Biochemist: The target is a NIPSNAP family protein from Streptomycetaceae: MNADGHVHILDQVTLTNDQVSLWLGQFHDRYLPGALGRGMHLDRVWRSPAGRDATTVHILWTLPGIRAFYAMRGAAGADPSVAAFWAATDGYALDRGRRALQPTIPTPTTAPDAETSPGSSARPTPAASTGANA
The starting design is a 75-residue minibinder: MSEDVEELVIILELYMINPEAAEEAFKEFEDSGGKASEDELEEVIKEVLKENPGVSEDDVERFLFRLLALPLDPF

Predicted starting complex, target first:
Amino acid sequence: MNADGHVHILDQVTLTNDQVSLWLGQFHDRYLPGALGRGMHLDRVWRSPAGRDATTVHILWTLPGIRAFYAMRGAAGADPSVAAFWAATDGYALDRGRRALQPTIPTPTTAPDAETSPGSSARPTPAASTGANA
Amino acid sequence: MSEDVEELVIILELYMINPEAAEEAFKEFEDSGGKASEDELEEVIKEVLKENPGVSEDDVERFLFRLLALPLDPF
């Protein structure tokens, strides 16, 4: 059983170091207002080195449940500014990806292995349900 | 009940038998323009629970999450 019912999304965008500030500005100005309007809550933004010349930006989003997650996917697909933002990002980003996550409670021995088989990242992580990445 | 609602019910029921086949069916559903509003998705979940009394709402939501999570690459 999912303890809080929330769904999380992790975006990861890898950029050359000199593009990080530009990308974050575009994210804030062009993507974030629409994402908030689709029900995505901005939980955390981090960065980490990706070799000497690149940085990965990590963005954790939270949605209140599976129904909101499905509705958000539909709204994003219907909004051409979403596709435009990611196409512009693809013009210079070195890599990107998005992962959907569910909280994992520390007693997983009662959960069937089938629930976790496609989500290898579901091992006890610092996802919102088990602790902060702060 | 709309045709898209009926198809999603079938896909979730298929997930209980053969998850790989359900994943393929769900991809085809979306590729052909299939979708559901939040209200329609609630109808889907209620119908699956009604037709499958040994299954919990948490089970159905877990199956749905797995279907929704696989094709999440941004456009």
Where do they meet?

Structural biologist: Every structure and outcome here is a computational prediction, not an assay result. The site combines a target helix carrying I66, R67, F69, Y70 and R73 with strands carrying V7, I9 and R98 to L101. The binder's fourth helix lays F65 and L68 against it, while acidic binder residues pair with the helix's arginines.

Biochemist: What does the binder mutation D73Q do?

Structural biologist: It is predicted to be beneficial, and becomes the parent sequence. D73 has no stable contact, and glutamine only grazes target R73. The binder repositions, however, and its P74 reaches target A83 while its F75 backbone hydrogen-bonds to target R38, so the gain may be indirect.

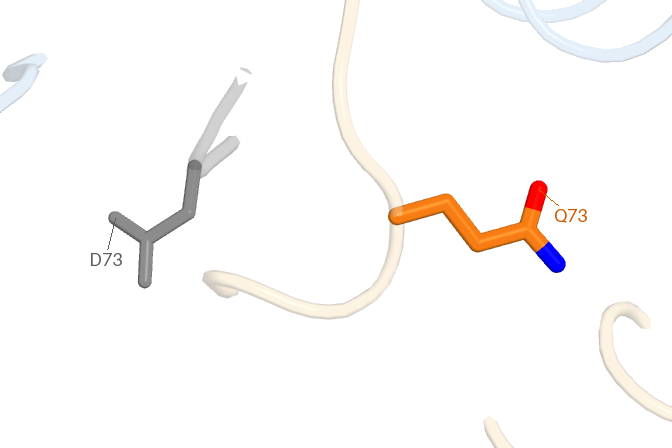
D73Q, with the old side chain gray, the new orange, and no target residue (blue in other close-ups) near enough to draw. Dashes in these pictures mark polar contacts in a single prediction; a bond that most other predictions lack is treated as absent in the text.

Biochemist: And E61Q/P74I?

Structural biologist: That is computed to be unfavorable. Binder residues 61 and 57 both lose salt bridges to target R67, and I74 only brushes target A83 and its neighbors. Either mutation could be responsible.

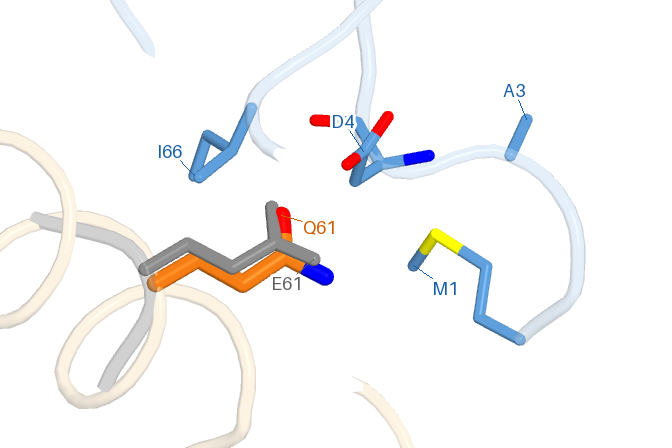
E61Q beside target M1, A3, D4 and I66.

Biochemist: What about L68Y?

Structural biologist: It is predicted to be strongly deleterious. The leucine nestles among target I66, F69, Y70 and R73; with tyrosine, no reliable binding arrangement emerges. A bulky, rigid ring probably doesn't fit there.

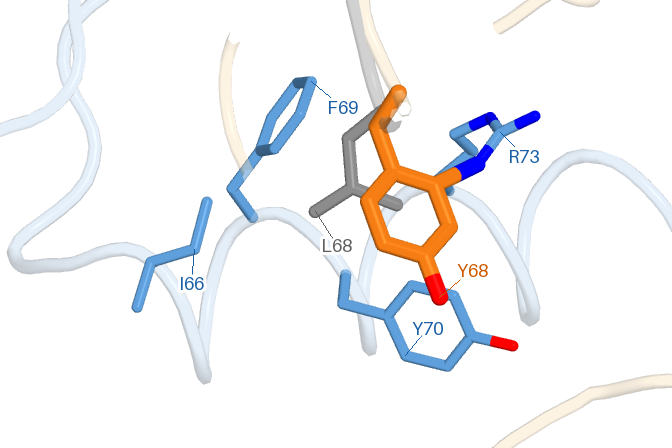
L68Y among target I66, F69, Y70 and R73.

Biochemist: How does L72F/F75S fare?

Structural biologist: The pair is computed to be favorable and is carried forward. L72 only skims target R73, whereas F72, in a shifted pose, lies against target I9, F69, R73 and R98 to A100. S75 gives up F75's contacts, so the new ring seems to take over much of the same patch.

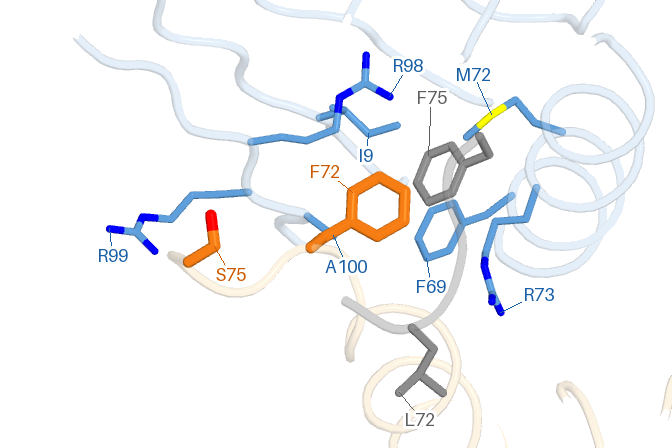
L72F/F75S near target I9, F69, R73 and R98 to A100.

Biochemist: Then E61D/F72K?

Structural biologist: Strongly deleterious, the prediction says, with no dependable pose. Lysine replaces a well-packed ring with a positive charge near target arginines, and aspartate shortens the reach toward target R67. Both could hurt.

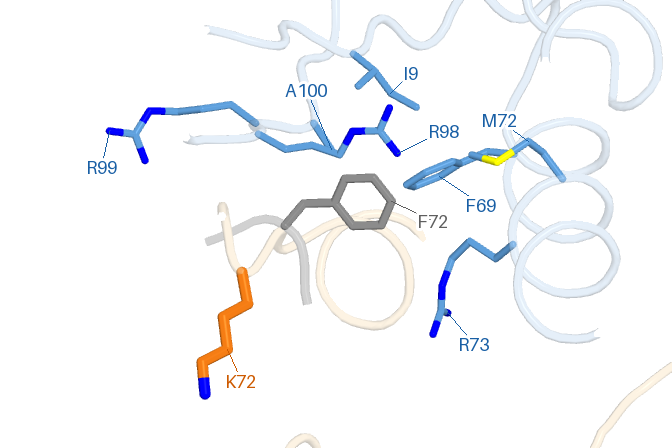
F72K with target I9, F69, R73 and R98.

Biochemist: What happens with F29Y/E42D?

Structural biologist: This mutant is predicted to be beneficial and becomes the parent sequence. D42 retains the glutamate's packing and salt bridge with target R67, while Y29 gains just a faint contact with target Y70. Such small differences don't explain the gain.

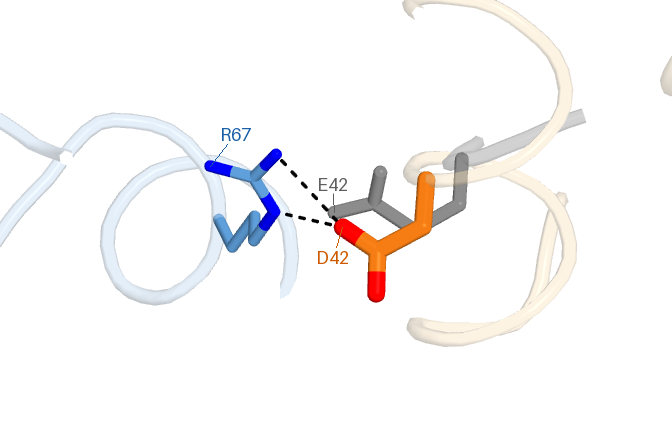
E42D next to target R67.

Biochemist: And E61L/P71R?

Structural biologist: It is computed to be unfavorable. L61 trades target I66 and the R67 salt bridge for target A3 and D4. Where proline lightly touched target R73, the binder's R71 now brings a like charge, which plausibly repels it.

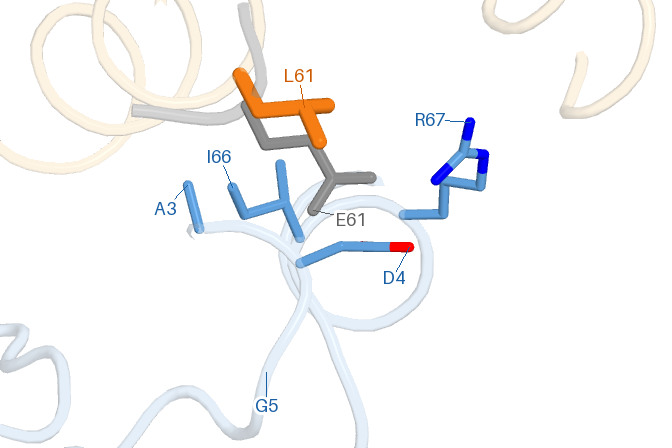
E61L near target A3, D4, I66 and R67.

Biochemist: What of F65R/L68F?

Structural biologist: The combination is predicted to be severely deleterious, leaving no trustworthy pose. F65 ordinarily covers target V7, I66, F69 and A100 to Q102, a largely nonpolar surface ill suited to arginine. F68 may crowd its site as tyrosine seemed to, but the effects can't be separated.

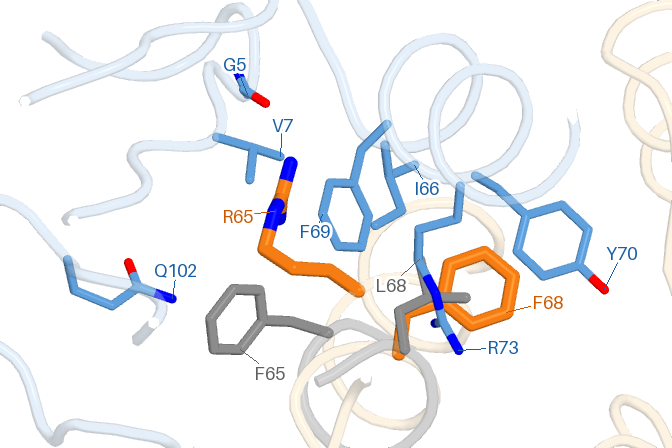
F65R/L68F with target V7, I66, F69, Y70 and R73.

Biochemist: How about F65L/F72M?

Structural biologist: That is computed to be unfavorable. Both stay hydrophobic, but L65 loses target L101, and M72 loses target R99 and A100. Broad rings apparently cover these strands better.

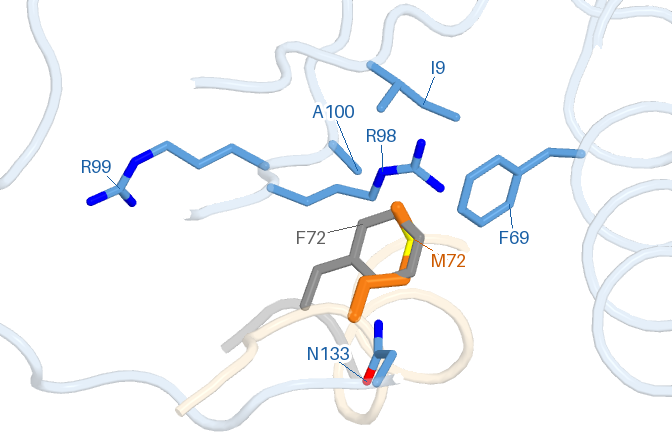
F72M beside target I9, F69 and R98 to A100.

Biochemist: And E30D/F65I?

Structural biologist: It is predicted to be highly deleterious. D30 still pairs with target R73, but I65 no longer reaches target F69, A100 or L101. The binder shifts, and its E61 loses the salt bridge to target R67, though its D39 gains one. I suspect the missing ring, without a single mutant to confirm it.

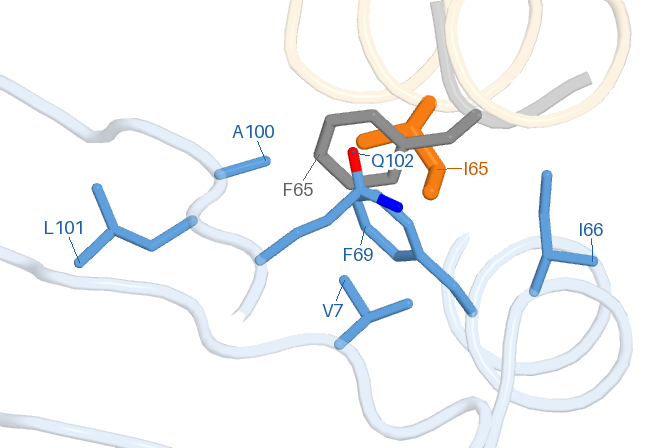
F65I with target V7, I66, F69 and A100 to Q102.

Biochemist: What does E61Y/F72Y give?

Structural biologist: A change predicted to be neutral, so the parent sequence stays. Y61 replaces the salt bridge to target R67 with a hydrogen bond and adds packing on target A3 and D4. Y72 keeps the ring's contacts except target I9. Gains and losses may cancel.

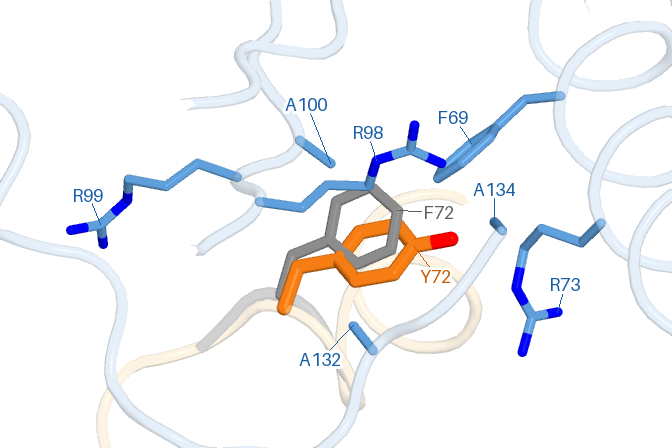
F72Y near target F69, R73 and R98 to A100.

Biochemist: And E57D/E61H?

Structural biologist: This is computed to be neutral and isn't kept. Both positions lose their salt bridges to target R67, although H61 still rests on target I66. Those bridges therefore look dispensable, perhaps because binder D42 also pairs with that arginine.

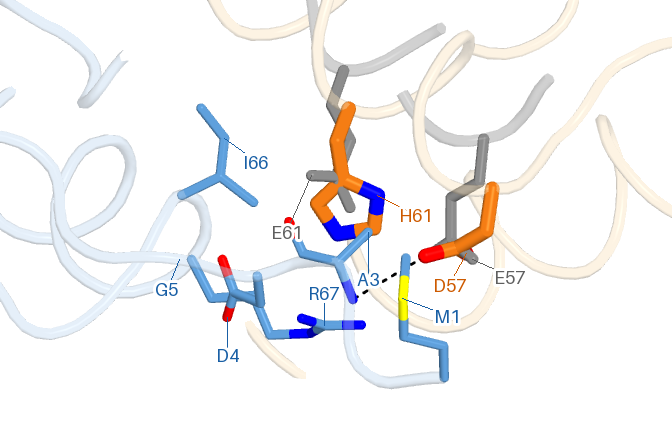
E57D/E61H near target D4, I66 and R67.

Biochemist: What about L41V?

Structural biologist: The mutation is predicted to be deleterious. Valine still meets target R67 and Y70, but binder A36 loses its backbone hydrogen bond to that tyrosine, and binder F72 leaves target I9. Leucine's extra length may help seat the binder.

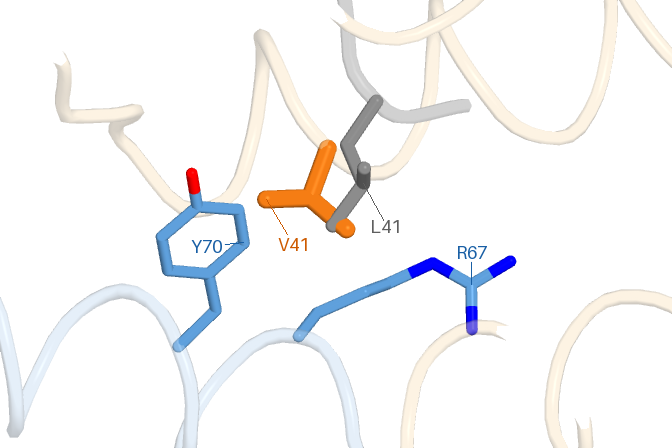
L41V against target R67 and Y70.

Biochemist: Then I45A/E61N?

Structural biologist: It is computed to be unfavorable. A45 drops a slight contact with target R67, while N61 loses the salt bridge and scarcely reaches target I66. Since that bridge seems expendable, thinner packing is the likelier cause, including binder L68's lost contact with target R73.

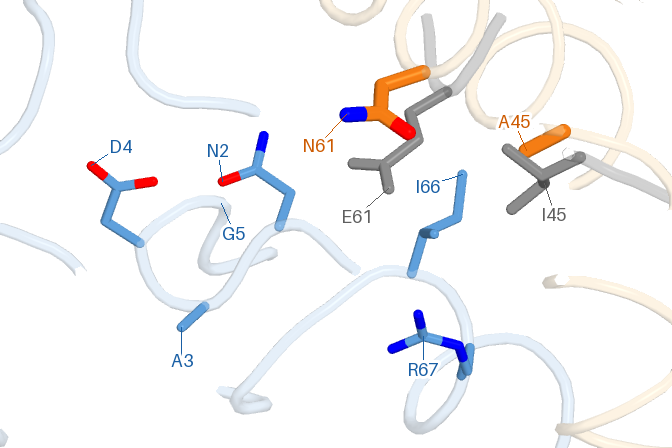
I45A/E61N near target N2, I66 and R67.

Biochemist: How does L8F/A36V come out?

Structural biologist: It is predicted to be beneficial and becomes the parent sequence. F8, in the first helix, reaches target Y70, which leucine did not steadily touch. V36 preserves the packing and backbone hydrogen bond to that tyrosine. Enclosing its ring more fully may help, though neither mutation is seen alone.

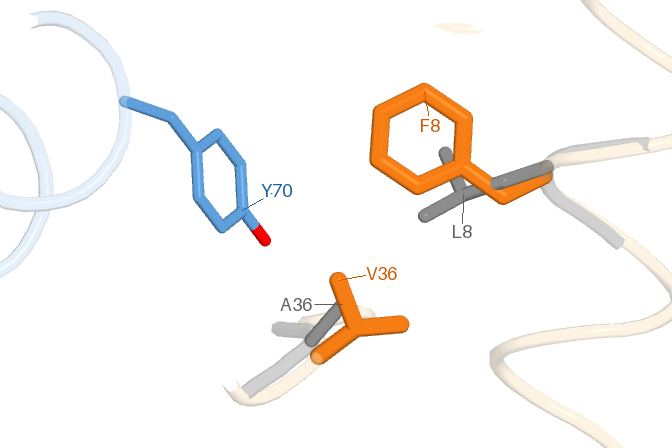
L8F/A36V around target Y70.

Biochemist: And L70P?

Structural biologist: That is computed to be unfavorable. Neither residue makes steady target contact, yet the pose moves and binder F72 loses target I9, F69 and A100. Proline probably distorts the end of the fourth helix, misplacing the loop after it.

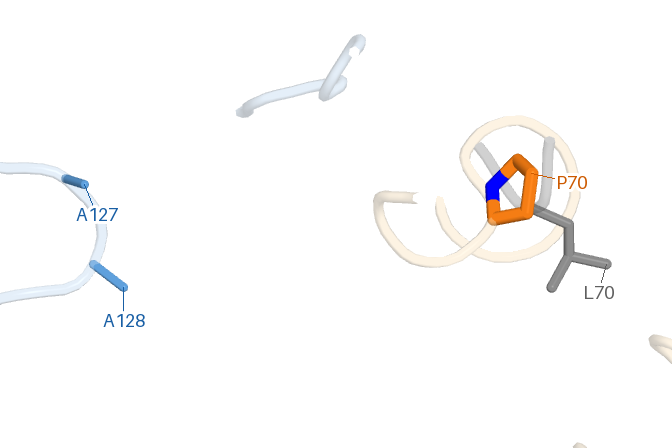
L70P with target A127 and A128.

Biochemist: Which design comes out best overall?

Structural biologist: The one carrying L8F/F29Y/A36V/E42D/L72F/D73Q/F75S, predicted to be far better than the start, with a confidently modelled interface: MSEDVEEFVIILELYMINPEAAEEAFKEYEDSGGKVSEDELDEVIKEVLKENPGVSEDDVERFLFRLLALPFQPS

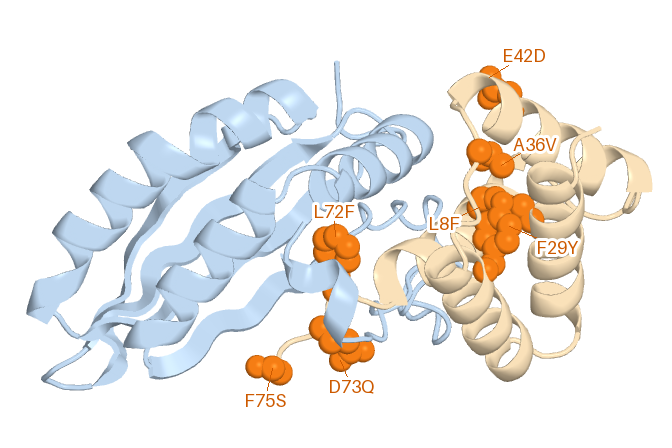
The final complex, target pale blue and binder pale orange, with side chains that differ from the start as orange spheres.

Biochemist: So what does this target want from a binder?

Structural biologist: The predictions favor a hydrophobic center: binder F65 over target V7, I66, F69 and A100, leucine at binder 68 against the target helix, and an aromatic ring at binder 72 reaching the target's R98 to A100 strand. Around target Y70, they favor binder L41, with F8 and V36 together. In the best design, binder E30 and D42 supply acids for target R73 and R67, while binder 61 can apparently forgo its charge if it still packs on target I66.

The predictions argue against tyrosine at binder 68, valine at 41 and proline at 70. Less certainly, because those mutations come in pairs, they also disfavor nonaromatic replacements at 65 or 72 and positive charge at 65, 71 or 72.